# Substitutions in a nanobody against a MarR family regulator

The target was a MarR family transcriptional regulator from Actinomycetes: MGLVPLLAPYLKQARGQMPDELRTAFEAHSLTPRHGAVLPQLLAEQPLAVGELAQRLRLSLSTTSELVGALSRAGLVERREDPANRRRTLVAIPADRLSVVQEFIAARSQPLLRALDSLSPRDRAGFIAGLTAWAREVQAQDGATAARR

The starting nanobody, numbered sequentially along its chain, was: QVQLQESGGGLVQAGDSLRLSCAASGRTFFIYLMGWFRQAPGKEREFVAGITWRSGNTHYADFVKGRFTISRDNVKNTVYLQMNSLKPEDTAVYYCAAEAIFLGGGNIVIQDYWGQGTQVTVSS

Predicted starting complex, target first:
């Protein structure tokens, strides 16, 4: 069953499909796929506090804050103090970056969405549940390791 | 960041028809699926009908097949539920729901959105 090795080249191709604007920012600021994982969360809902991002990514607050800081220096997110709570930092993708981020993530998502369309509703639910559970186990391990080191 | 607004509910007689509408606004770019759920007093919310955004595939709960039809207007980002031959047991609050699904950084992002609900009451 070597399905994961068959998918690995596709996952690596993300950089080759990245619009020049995003690729330049990632290269200039040494951003990694882990930094990039913040952007889809903000596309789903923004603004989000750093703590909310940490919960969604299942990472420590400190790790998430570092990712957000690097993204902010690269111009891919903006930060502001929550007017209702000065200890909270709100994070959002700048308006002038939204379209390029949306189109990149949409392009990366198309094989997944085509696969979901080919499945019965039951198999789709099982596939999503399985991948979600797997991702949670991986993220929980990474977050716990970072927090303890 | 998706806002769903239902309309079209009301009080009708058994056998009548109603058409529910749900307009999606805001950041709708990644919506994968939209649909309808309902909740009668004292019961759990249950699925009624759904339509996939890209492929237009429809799915119905067994109890409403043949009486209800879901459709979509992709220009207006609106879904409709045409409810024919209504029965008193169709009385419920009907909720619009949307699910955005996309791949991000090695994760599947899944975000659900719900409307406020619209009351449908079918008298005998």
């Amino acid at each position: 069953m070597g399905l994961v090795p068959l998918l690995a080249p596709y996952l690596k191709q993300a950089r080759g499909q990245m619009p020049d604007e995003l690729r330049t920012a990632f290269e200039a600021h040494s951003l990694t796929p882990r930094h990039g994982a913040v952007l889809p969360q903000l596309l789903a809902e923004q603004p989000l506090a750093v703590g909310e991002l940490a919960q969604r990514l299942r990472l420590s607050l400190s790790t998430t804050s570092e990712l957000v800081g690097a993204l902010s220096r690269a111009g891919l997110v903006e930060r502001r103090e929550d007017p209702a709570n000065r200890r909270r930092t709100l994070v959002a993708i700048p308006a002038d970056r939204l379209s390029v981020v949306q189109e990149f993530i949409a392009a990366r998502s198309q094989p997944l969405l085509r696969a979901l369309d080919s499945l019965s509703p039951r198999d789709r639910a099982g596939f999503i549940a399985g991948l979600t559970a797997w991702a949670r186990e991986v993220q929980a391990q990474d977050g716990a390791t970072a927090a303890r080191r | 960041q998706v806002q769903l607004q239902e309309s079209g509910g009301g009080l009708v007689q058994a056998g009548d028809s109603l058409r529910l509408s749900c307009a999606a606004s805001g950041r709708t770019f990644f919506i994968y699926l939209m649909g309808w759920f309902r909740q009668a007093p004292g019961k759990e919310r249950e699925f009624v009908a759904g339509i996939t955004w890209r492929s237009g595939n429809t799915h119905y709960a067994d109890f409403v097949k043949g009486r209800f039809t879901i459709s979509r207007d992709n220009v207006k980002n609106t879904v409709y539920l045409q409810m024919n031959s209504l029965k008193p047991e169709d009385t419920a609050v009907y909720y619009c729901a949307a699910e955005a699904i996309f791949l991000g950084g090695g994760n599947i992002v899944i975000q659900d959105y719900w409307g406020q609900g619209t009351q449908v009451t079918v008298s005998s």

All structures and changes in binding came from computation, not experiment.

Round 1. Changing glycine 104 to leucine in CDR3 was predicted to diminish binding. Glycine had only grazed the target's Pro40, whereas leucine rested against Pro40 and Gln41. However, the binder's Phe102 lost its own contact with Pro40, and its Arg54 lost bonds to target Gln110 and Asp117. The added bulk may have unsettled the existing fit.

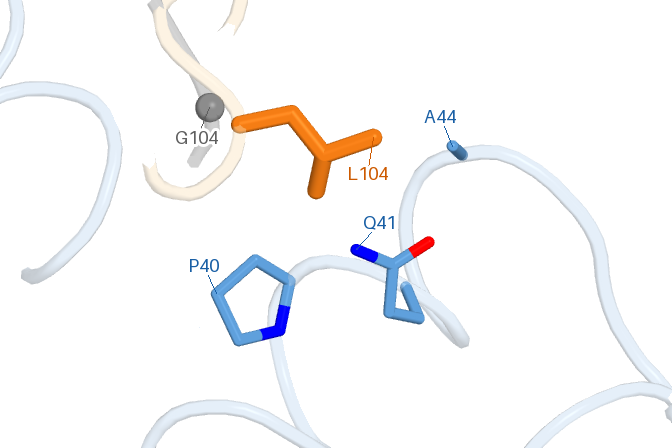
Glycine 104 (old, gray) to leucine (new, orange), with target Pro40, Gln41 and Ala44 (blue). These views use one predicted model apiece and draw its polar contacts as dashes; the text goes by what most predictions agree on, which may be fewer bonds.

Round 2. With tyrosine 32 changed to leucine in CDR1, predicted binding was far weaker. Tyrosine had lain against target Leu113, Leu116 and Arg124 and hydrogen-bonded to Asp117. The variant could not be placed reliably, so the loss of the ring, the hydroxyl or both could have been responsible.

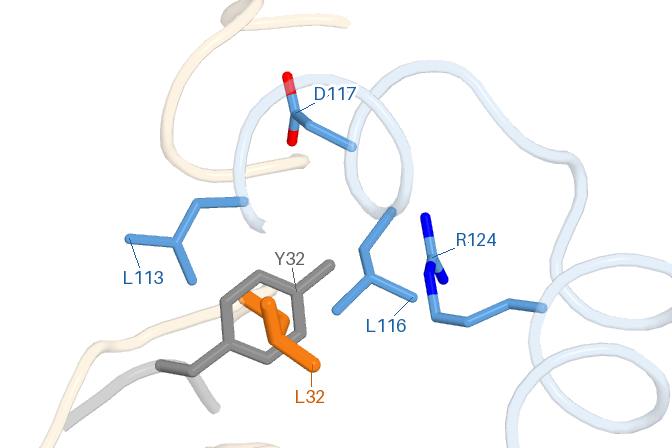
Tyrosine 32 to leucine, with target Leu113, Leu116, Asp117 and Arg124.

Round 3. The CDR3 substitution of valine 109 to tryptophan was predicted to be tolerated, without benefit, and was not kept. Valine had skimmed target Pro40, Gln41 and Ala44. The larger ring settled against Gln41, but the binder's Arg54 lost its bonds to target Gln110 and Asp117, perhaps cancelling any gain.

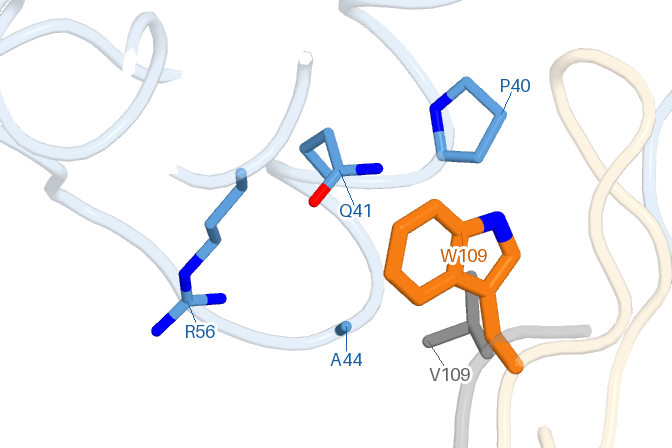
Valine 109 to tryptophan, with target Pro40, Gln41, Ala44 and Arg56.

Round 4. Changing phenylalanine 102 to arginine in CDR3 was predicted to be severely damaging. The ring had covered a nonpolar patch formed by target Pro40, Leu43, Ala44 and Ile105. No dependable model of the new complex emerged, but such a patch would probably offer little compensation for stripping water from a charged group.

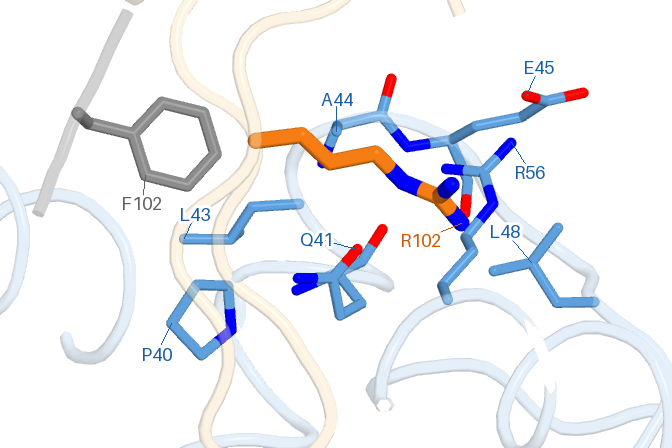
Phenylalanine 102 to arginine, overlaid on the earlier pose, with target Pro40, Leu43 and Ala44.

Round 5. Phenylalanine 102 to valine underperformed badly in silico. Its position on the target was also uncertain, leaving no new contacts to inspect. Because valine is nonpolar, the result suggested that hydrophobicity alone was insufficient, and that spanning target Pro40, Leu43, Ala44 and Ile105 required the ring's size or shape.

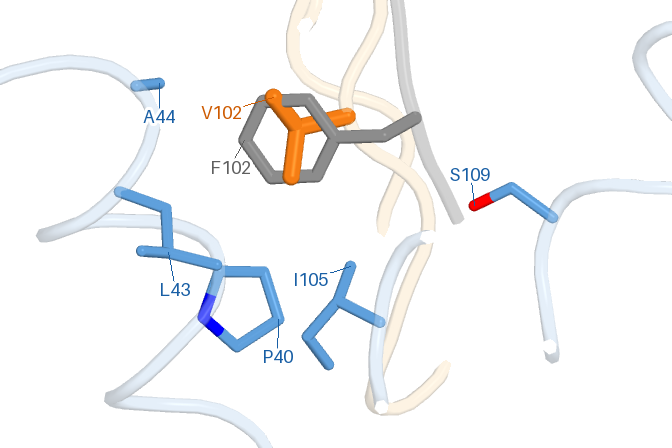
Phenylalanine 102 to valine, with target Pro40, Leu43, Ala44 and Ile105.

Round 6. Changing tyrosine 32 to phenylalanine left predicted binding about the same, and tyrosine stayed. Phenylalanine gave up the hydrogen bond to target Asp117 and the contact with Leu113, but lay against Leu116, Asp117 and Arg124. Alongside round 2, this implied that the aromatic ring mattered more than the hydroxyl.

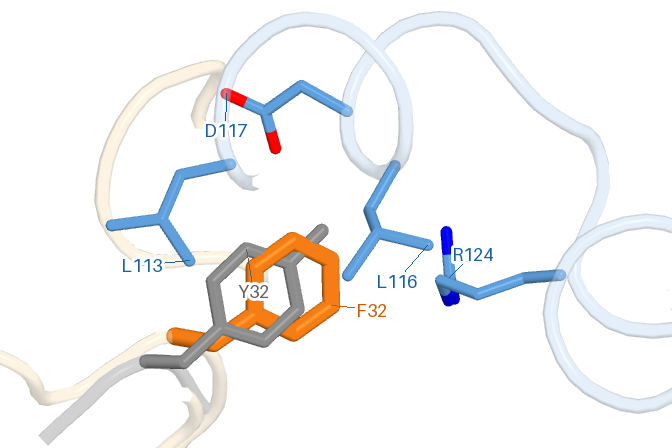
Tyrosine 32 to phenylalanine, with target Leu113, Leu116, Asp117 and Arg124.

Round 7. Isoleucine 101 to lysine, in CDR3, was predicted to diminish binding sharply. Isoleucine had nestled against Leu113 and Leu116 on a target helix. The variant yielded no trustworthy bound structure, though placing a charged amine against those leucines was a plausible cause.

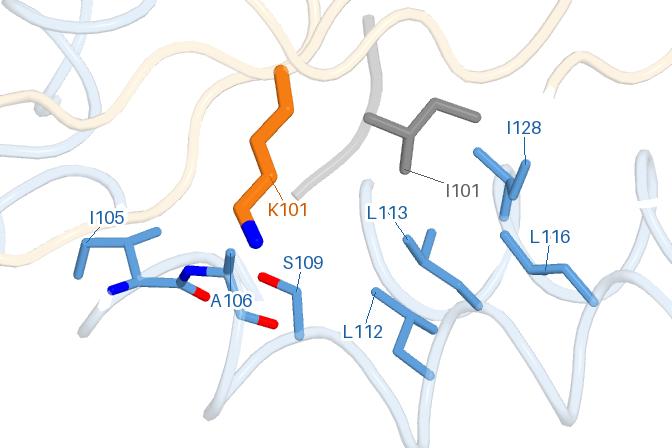
Isoleucine 101 to lysine, overlaid on the earlier pose, with target Leu112, Leu113 and Leu116.

Round 8. The substitution of glycine 104 to asparagine underperformed in silico. Asparagine made fuller contact with target Pro40, while the binder's Tyr113 lost its hydrogen bond to the backbone of target Ala44. With both a polar and a nonpolar replacement faring worse, the loop seemed to benefit from glycine's small size or backbone freedom.

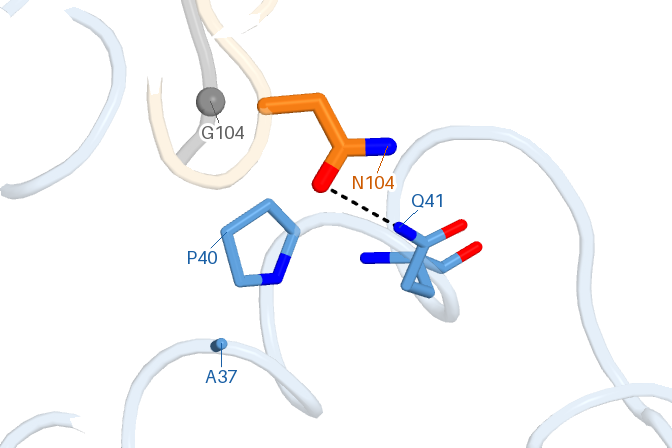
Glycine 104 to asparagine, with target Ala37, Pro40 and Gln41.

Round 9. Changing phenylalanine 29 to leucine in CDR1 was predicted to boost binding, and this variant replaced the starting nanobody as the best design so far. Phenylalanine had leaned on target Gln102 and Ala106, whereas leucine merely brushed Gln110 and Leu113, so its own contacts did not explain the gain. Elsewhere, the binder's Gln1 and Arg27 gained contacts with target Leu43, although bonds to target Asp117 were lost. The smaller residue may have let the interface resettle.

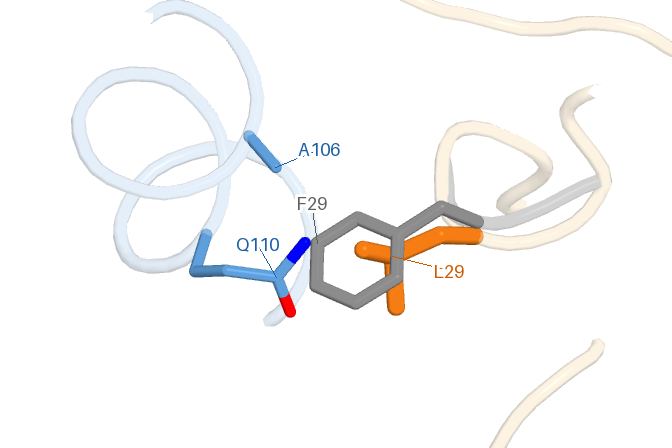
Phenylalanine 29 to leucine, with the old binder overlaid on the new pose beside target Ala106 and Gln110.

Round 10. Predicted binding was much weaker after changing phenylalanine 30 to proline in CDR1 of the Leu29 design. The ring had stretched along target Gln102, Ile105, Ala106 and Ser109, of which proline reached only Ala106. The binder's Arg27 also lost hold of target Leu43. Reduced packing probably contributed, as might proline's constraint on the backbone.

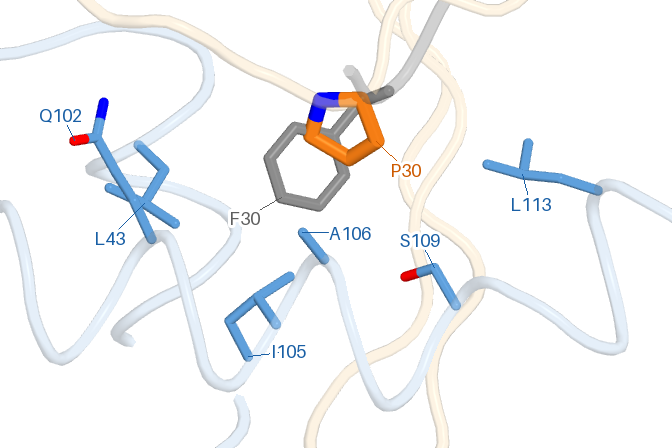
Phenylalanine 30 to proline, with target Gln102, Ile105, Ala106 and Ser109.

Round 11. Isoleucine 101 to valine outperformed the best design so far in silico and was carried forward with Leu29. In that design, isoleucine had touched target Leu112 and Leu116. Valine, although one carbon smaller, also reached Leu113, and the binder's Trp53 gained a backbone hydrogen bond to target Asp117. Unlike lysine, valine preserved the branched, nonpolar character, and it may have seated more neatly against the helix.

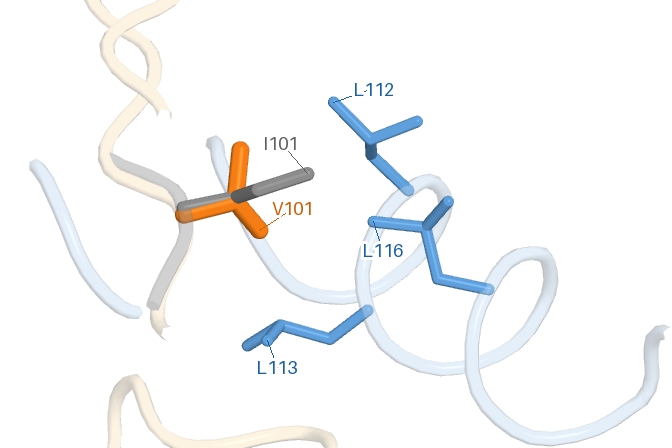
Isoleucine 101 to valine, with target Leu112, Leu113 and Leu116.

Round 12. In CDR2, threonine 52 to asparagine was predicted to be highly damaging. Threonine had sat against target Asp117, which asparagine scarcely reached. The binder's Trp53 lost its backbone hydrogen bond to that aspartate, even as neighbouring Arg54 gained a salt bridge to it. The loop's close fit seemed to count for more than the added charge pair.

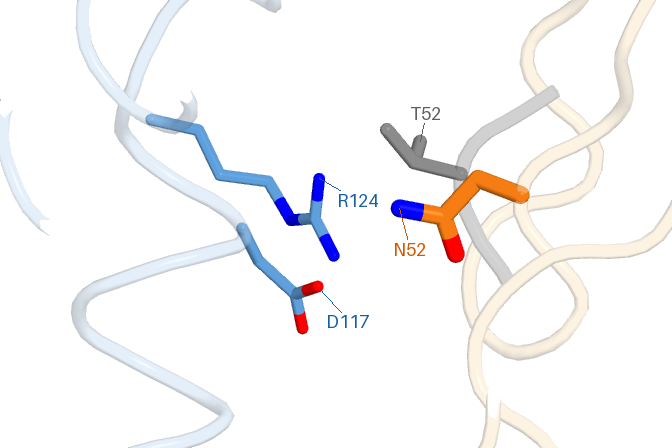
Threonine 52 to asparagine, with target Asp117 and Arg124.

Round 13. Changing glycine 105 to phenylalanine in CDR3 was predicted to be advantageous, and it joined Leu29 and Val101 in the best design so far. Glycine had made only glancing contact with target Leu11, Pro33, Gly36 and Ala37. The new ring lodged among the target's Met18, Phe26, Pro33, Gly36, Phe104 and Ile105, apparently filling a hydrophobic pocket that glycine had left vacant.

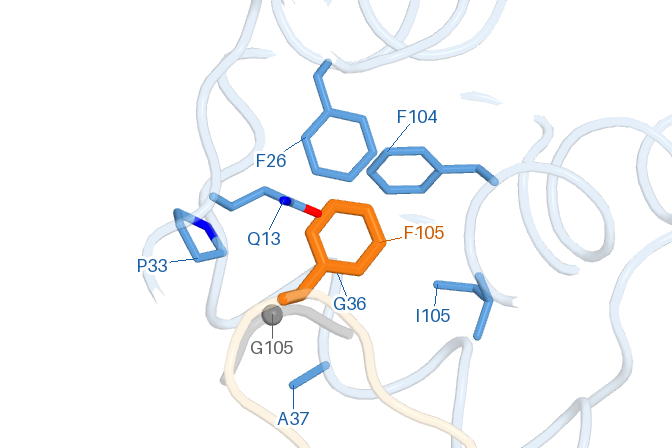
Glycine 105 to phenylalanine, with target Phe26, Pro33, Gly36, Phe104 and Ile105.

Round 14. With phenylalanine 30 changed to leucine, predicted binding was weaker. Like proline, leucine retained target Ala106 but lost Gln102, Ile105 and Ser109. Since leucine lacks proline's backbone restriction, the two results together pointed to a need for a broad ring along this helix.

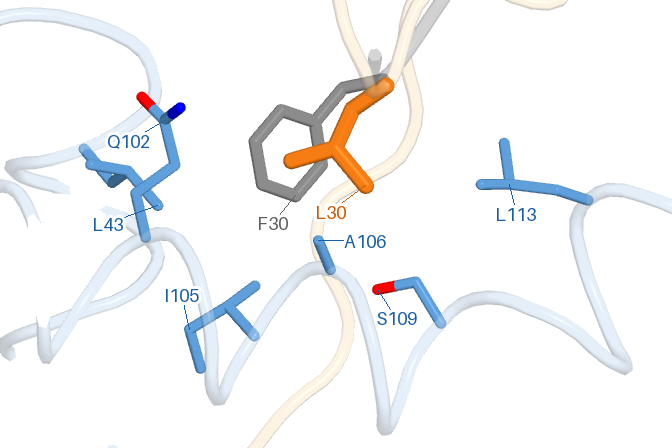
Phenylalanine 30 to leucine, with target Gln102, Ile105, Ala106 and Ser109.

Round 15. Leucine 33 to phenylalanine, in CDR1, was essentially neutral in silico and was not adopted. Both side chains rested against target Arg124, so the larger ring found no additional partner.

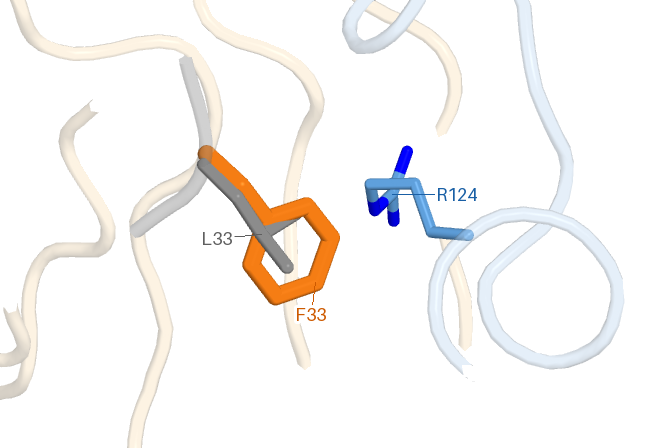
Leucine 33 to phenylalanine, with target Arg124.

The best design overall combined phenylalanine 29 to leucine, isoleucine 101 to valine and glycine 105 to phenylalanine. Its interface was modelled with confidence, and its predicted binding was far stronger than the starting nanobody's.

Its sequence was: QVQLQESGGGLVQAGDSLRLSCAASGRTLFIYLMGWFRQAPGKEREFVAGITWRSGNTHYADFVKGRFTISRDNVKNTVYLQMNSLKPEDTAVYYCAAEAVFLGFGNIVIQDYWGQGTQVTVSS

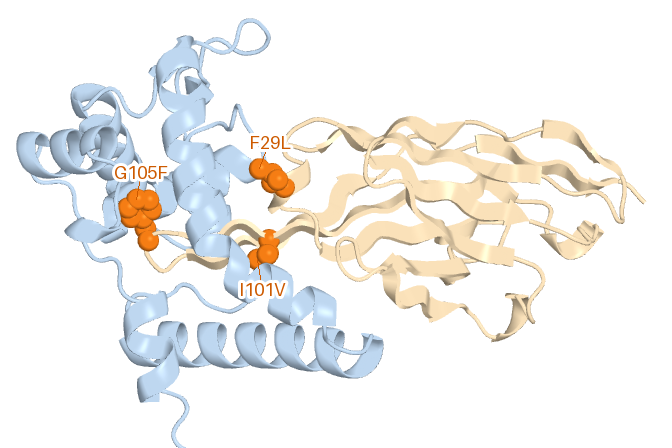
The whole final complex, with the target pale blue, the binder pale orange and the substituted side chains as orange spheres.

Against this target, the predictions favored a CDR3 with nonpolar side chains sized to each site. These were a compact valine at binder position 101 against the helical leucines, phenylalanine at 102 over target Pro40, Leu43 and Ala44, and phenylalanine at binder position 105 in the hydrophobic pocket. In CDR1 they favored aromatic rings at 30 and 32, with the hydroxyl at 32 optional, and leucine over phenylalanine at 29. In CDR2 they favored threonine at 52, in a loop that hydrogen-bonded to target Asp117.

The predictions argued against positive charge at binder positions 101 and 102, smaller nonaromatic residues at 30, 32 and 102, asparagine at 52, and replacing glycine 104 with leucine or asparagine. Extra bulk at 33 or 109 brought no predicted benefit, so a larger side chain appeared worthwhile only where the target offered a pocket to receive it.